User: The target is an HPt domain-containing protein from unclassified Paracoccaceae: MTAMTETRLSGSDLTQRVAQVRAGFLDTLDERILDLEGLKAMVIKGQKRGEALQAIANQAHRIRGVAGTLGFAALGALAGQVDDAFSAFCDAESRSHQQLRAFWKDGGPLLESMLDEMERLMDQ

The starting binder is a nanobody: QVQLQESGGGLVQAGGSLRLSCTVSGRTDGTYAMGWFRQAAGKGREFVAAMRRRSGYTYHTDSVKGRFTISKDSAKNTMYLQMNSLKPEDTAVYYCAHGDSAGRYDSPESYDNWGQGTQVTVSS

Where does it sit?

Model: On a helical, largely acidic surface. With each chain numbered sequentially, not by an antibody scheme, the binder's CDR2 faces target E112, D116, E119 and M122, CDR1 reaches E37, and CDR3 lies over L34, D35, K40 and A41. All structures and binding outcomes here are computed, and none is measured.

User: Before I put Y105F/E109N on the order sheet, does it hurt binding?

Model: No, it is predicted to help, and this candidate becomes the baseline, the best design so far. In CDR3, Y105 rests against target L34. Without the hydroxyl, F105 keeps that contact and also packs against E37. Binder position 109 has no steady contact before or after, though removing a negative charge may suit an acidic target. Either replacement could be responsible.

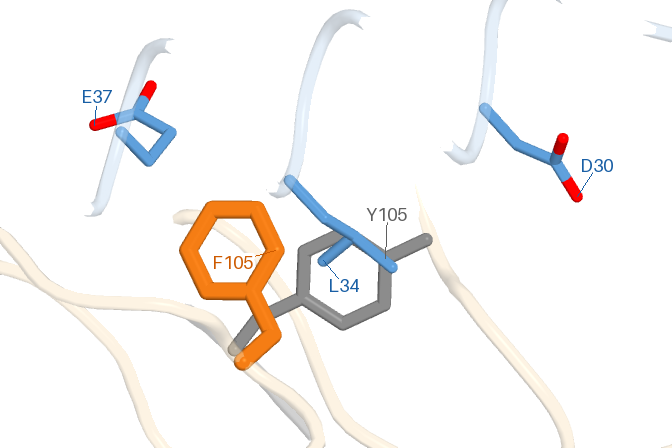
Y105F near target D30, L34 and E37, with the old side chain gray, the new one orange and target residues blue. Here and below, any dashes link polar atoms that lie close in one sampled model; some don't hold up in repeat predictions, and the text doesn't count them.

User: What's the effect of R52F/Y59P?

Model: Negative, and strongly so in the prediction. In the baseline's CDR2, R52 forms salt bridges with target E37, E112, D116 and E119, while Y59 lies against D30 and hydrogen-bonds to E119. The candidate has no reliable pose, so its contacts are unknown. A nonpolar ring among acids and a proline constraining the backbone are both plausible liabilities.

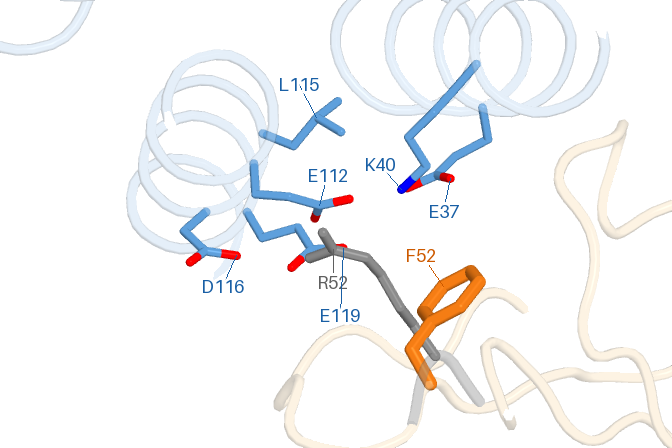
R52F overlaid on the baseline pose, among target E37, K40, E112, D116 and E119.

User: Following R52N/S101T, how does the binder compare with the baseline?

Model: It is predicted to bind far better, and both replacements carry forward. N52 trades the arginine's salt bridges for a hydrogen bond to target E119, and no longer puts a positive charge near target K40. Binder position 101 only grazes K45 either way. Relief of crowding or repulsion may outweigh the lost bridges, but the replacements are not tested separately.

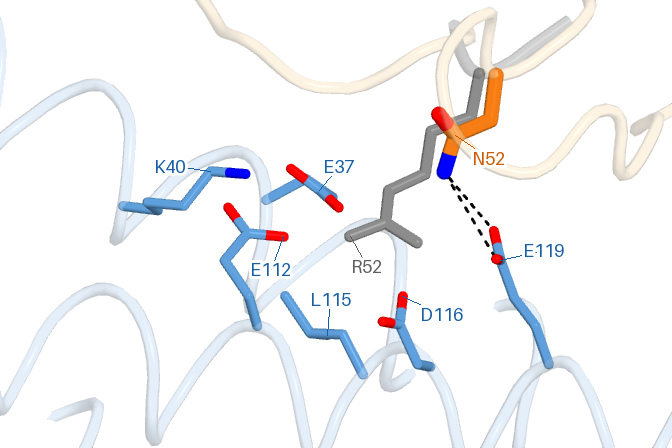
R52N among target E37, K40, E112, D116 and E119.

User: Can N52K be regarded as beneficial?

Model: Yes, it improves predicted binding and becomes the baseline. K52 forms salt bridges with target E37, E112 and E119 and packs against E119, without arginine's close approach to K40. Other contacts shift too: binder Y32 gains a hydrogen bond to K40, while Y59 loses its bond to E119. This acidic cluster seems to welcome a positive charge, with slender lysine fitting better than arginine.

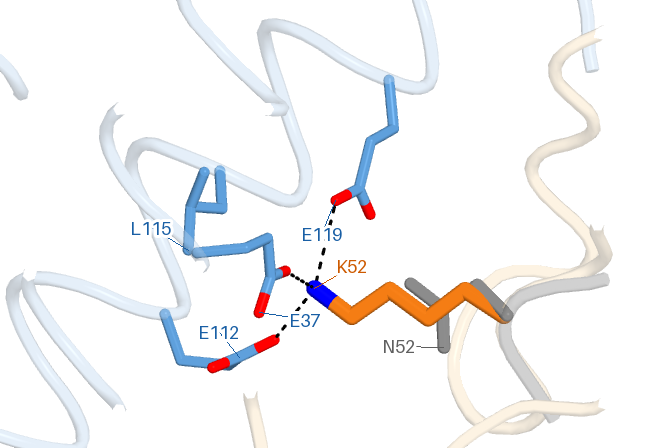
N52K beside target E37, E112, L115 and E119.

User: Choose one label for S55I/Y57T: beneficial, detrimental or neutral.

Model: Detrimental, by a large predicted margin. I55 still touches target E119 but lacks serine's hydrogen bond. T57 bonds to E119, yet gives up tyrosine's bond to D30 and its packing against I33 and M122. Binder Y59 also shifts from D30 and L34 toward E119 and M122. The lost serine hydroxyl and aromatic reach may both matter.

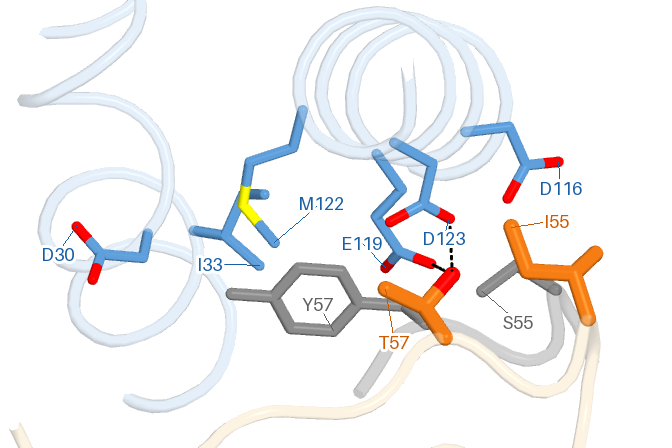
S55I/Y57T with target D30, I33, E119 and M122.

User: Would ordering S55P/G56H cost me any binding?

Model: Yes, predicted binding suffers badly. Baseline S55 hydrogen-bonds to target E119, and G56 has no steady contact. No dependable pose emerges for the candidate. Proline removes the hydroxyl, and both replacements restrict the backbone, so CDR2 may lose the shape it needs.

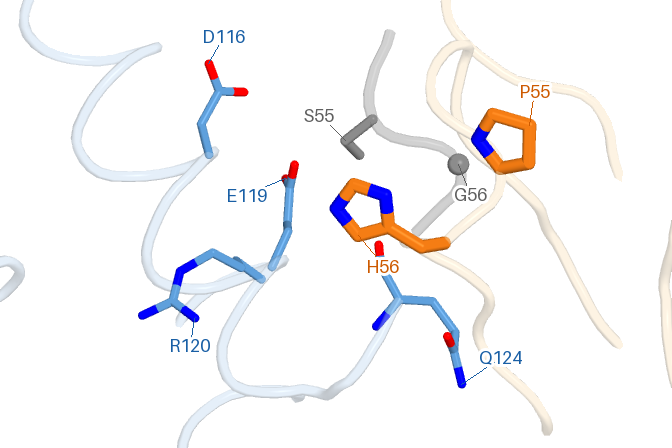
S55P/G56H overlaid on the baseline pose, near target D116, E119, R120 and Q124.

User: What does S55N/D106T do?

Model: Negative, with a large computed drop. It alters the serine bonded to target E119 and a CDR3 aspartate that only brushes L34. The candidate cannot be placed with confidence, so contacts do not explain the loss. Asparagine can hydrogen-bond too, but may be too large for serine's place.

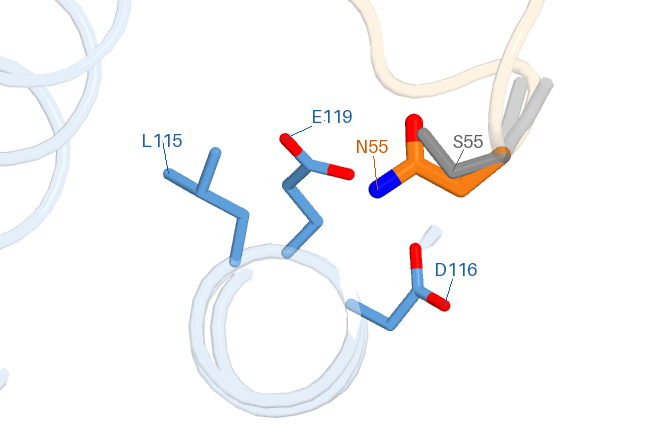
S55N overlaid on the baseline pose, near target L115, D116 and E119.

User: How does Y59W compare with the baseline?

Model: It is expected to bind worse. Tryptophan rests against target D30 and L34 just as tyrosine does, so the contacts offer no clear cause. The larger ring may fit less comfortably while reaching nothing new.

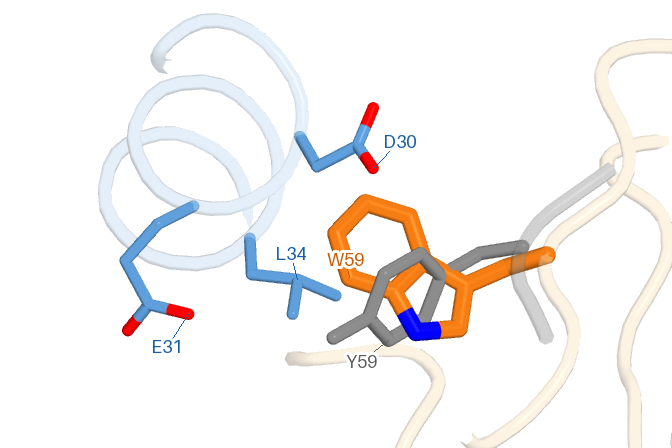
Y59W beside target D30, E31 and L34.

User: Does Y59F/G103A count as beneficial?

Model: No, it is predicted to be detrimental. F59 keeps the packing against target D30 and L34. In CDR3, G103 makes a backbone-to-backbone hydrogen bond with E37, whereas A103 merely skims E37, G38 and A41. Binder K52 also ends up near the like charge of target K40. The added methyl may push the loop off the helix, although its effect is not isolated.

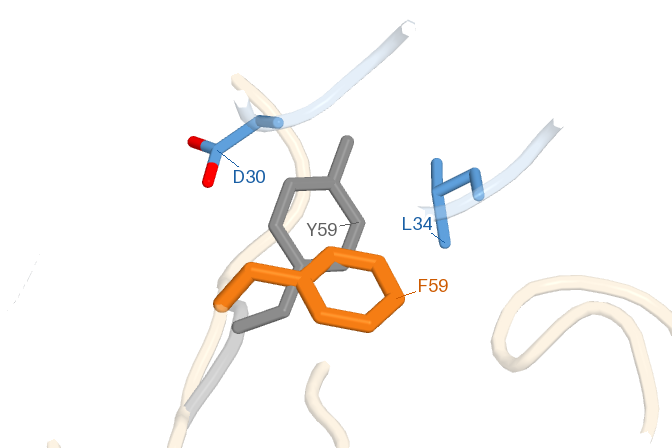
Y59F beside target D30 and L34.

User: Which label fits D106M/N109Q: beneficial, detrimental or neutral?

Model: Detrimental, and heavily so in the model. Binder D106 and N109 have only glancing contact with target L34 and K45, respectively, and the candidate has no trustworthy pose. Such light contacts do not account for the loss, though an effect on CDR3's shape is possible.

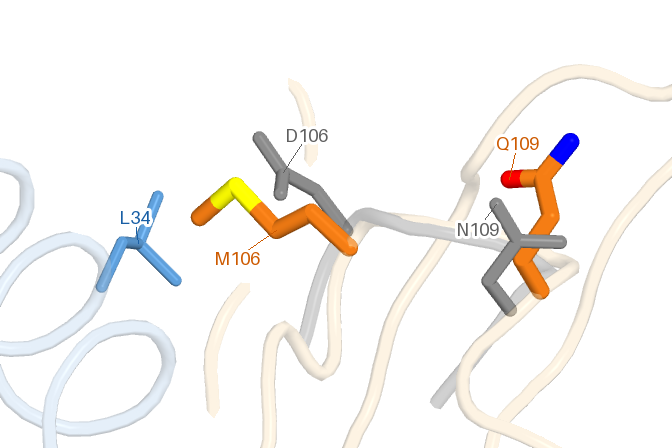
D106M/N109Q overlaid on the baseline pose, with target L34.

User: Before I order Y32F/F105Y, does it hurt binding?

Model: Yes, predicted binding falls sharply. In CDR1, Y32 hydrogen-bonds to target E37 and K40, while F32 loses those bonds and hardly reaches E37. Y105 keeps its packing and adds a bond to E37, but binder Y57 loses its hold on D30 and I33. The missing Y32 hydroxyl is a reasonable suspect, although restoring Y105 may also contribute.

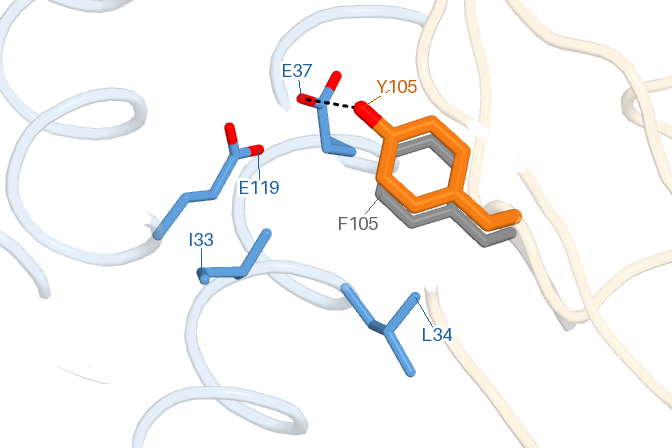
F105Y with target I33, L34, E37 and E119.

User: What's the verdict on Y32E/G103K?

Model: Negative, by a wide computed margin. Baseline Y32 and G103 both hydrogen-bond to target E37, and the candidate has no reliable pose to compare. Glutamate would bring a negative charge toward E37, and lysine would add bulk where the backbones meet, so either could be disruptive.

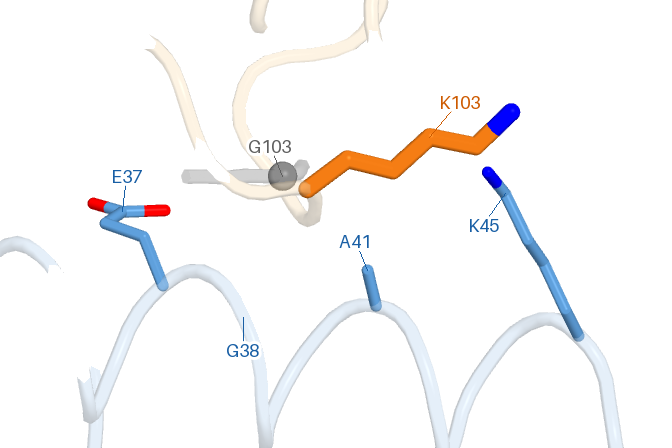
G103K overlaid on the baseline pose, near target E37, G38, A41 and K45.

User: Following R104Y, where does the binder stand against the baseline?

Model: It is predicted to bind far worse. In CDR3, R104 forms salt bridges with target E31 and D35 and lies against L34. The candidate's placement is uncertain, but neutral tyrosine cannot supply those bridges, which suggests that the charge matters here.

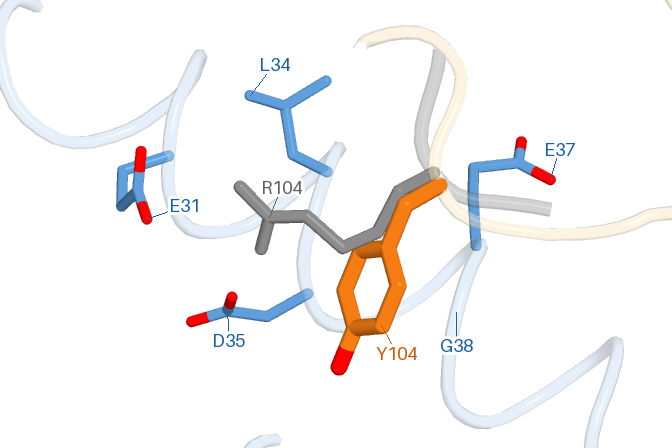
R104Y overlaid on the baseline pose, near target E31, L34 and D35.

User: Is K52N/Y57D beneficial for engaging the target?

Model: No, it is modelled as strongly detrimental, with no convincing pose. It removes K52's salt bridges and the Y57 ring that covers target I33, E119 and M122, while adding an acid near D30 and E119. The earlier comparison already favors lysine over N52, but N52 is workable there, so D57 probably adds to the damage.

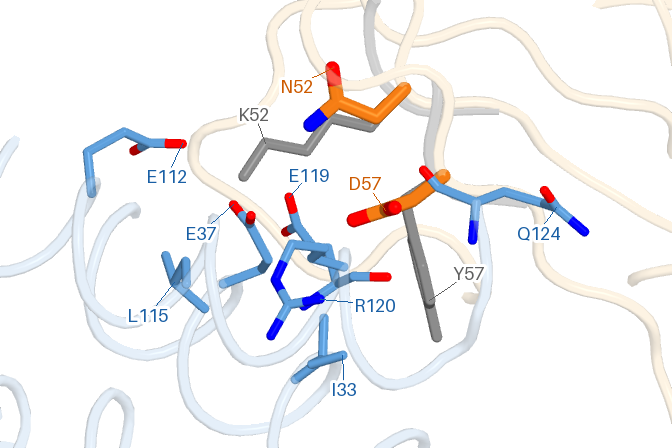
K52N/Y57D overlaid on the baseline pose, near target I33, E37, E112 and E119.

User: Choose a label for Y59N: beneficial, detrimental or neutral.

Model: Neutral in the prediction, so the baseline keeps Y59. N59 only brushes target D30 and L34, where tyrosine packs, while binder D106 settles against L34. That may compensate, and the ring at position 59 appears dispensable.

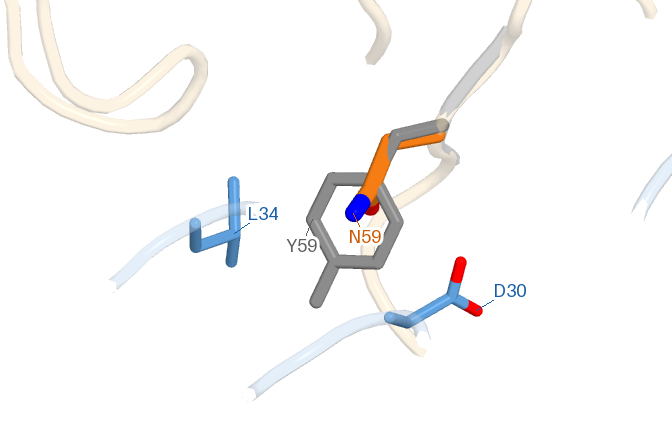
Y59N beside target D30 and L34.

User: Which design comes out best overall?

Model: The one carrying R52K/S101T/Y105F/E109N. It has a confidently modelled interface and is predicted to bind far better than the start.

Its sequence is: QVQLQESGGGLVQAGGSLRLSCTVSGRTDGTYAMGWFRQAAGKGREFVAAMKRRSGYTYHTDSVKGRFTISKDSAKNTMYLQMNSLKPEDTAVYYCAHGDTAGRFDSPNSYDNWGQGTQVTVSS

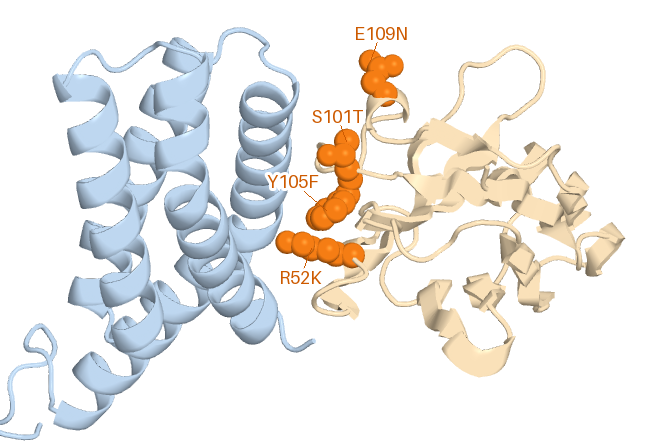
The whole final complex, with the target pale blue, the binder pale orange and side chains that differ from the start as orange spheres.

User: So what does this target want from a binder?

Model: The predictions favor well-fitted positive charges against its acids: binder K52 at target E37, E112 and E119, and R104 at E31 and D35. Binder R54 also pairs with E112 and D116, and framework K65 with D30, though neither is varied. Fit seems to matter as well as charge, since lysine and even asparagine at position 52, both alongside T101, outrank arginine.

Around those charges, the favored binder has the Y32 hydroxyl at target E37 and K40, a small polar S55 at E119, aromatic Y57 across I33 and M122, G103 against the E37 backbone, and F105 on L34. Most of that evidence comes from paired replacements, so individual roles are inferred.

The predictions argue against trading R104 for tyrosine or enlarging position 59 to tryptophan, although asparagine is tolerated there. They also disfavor candidates with proline in CDR2, acids at positions 32 or 57, or a side chain at 103. Even lightly engaged D106 deserves caution, since both candidates that replace it fare far worse.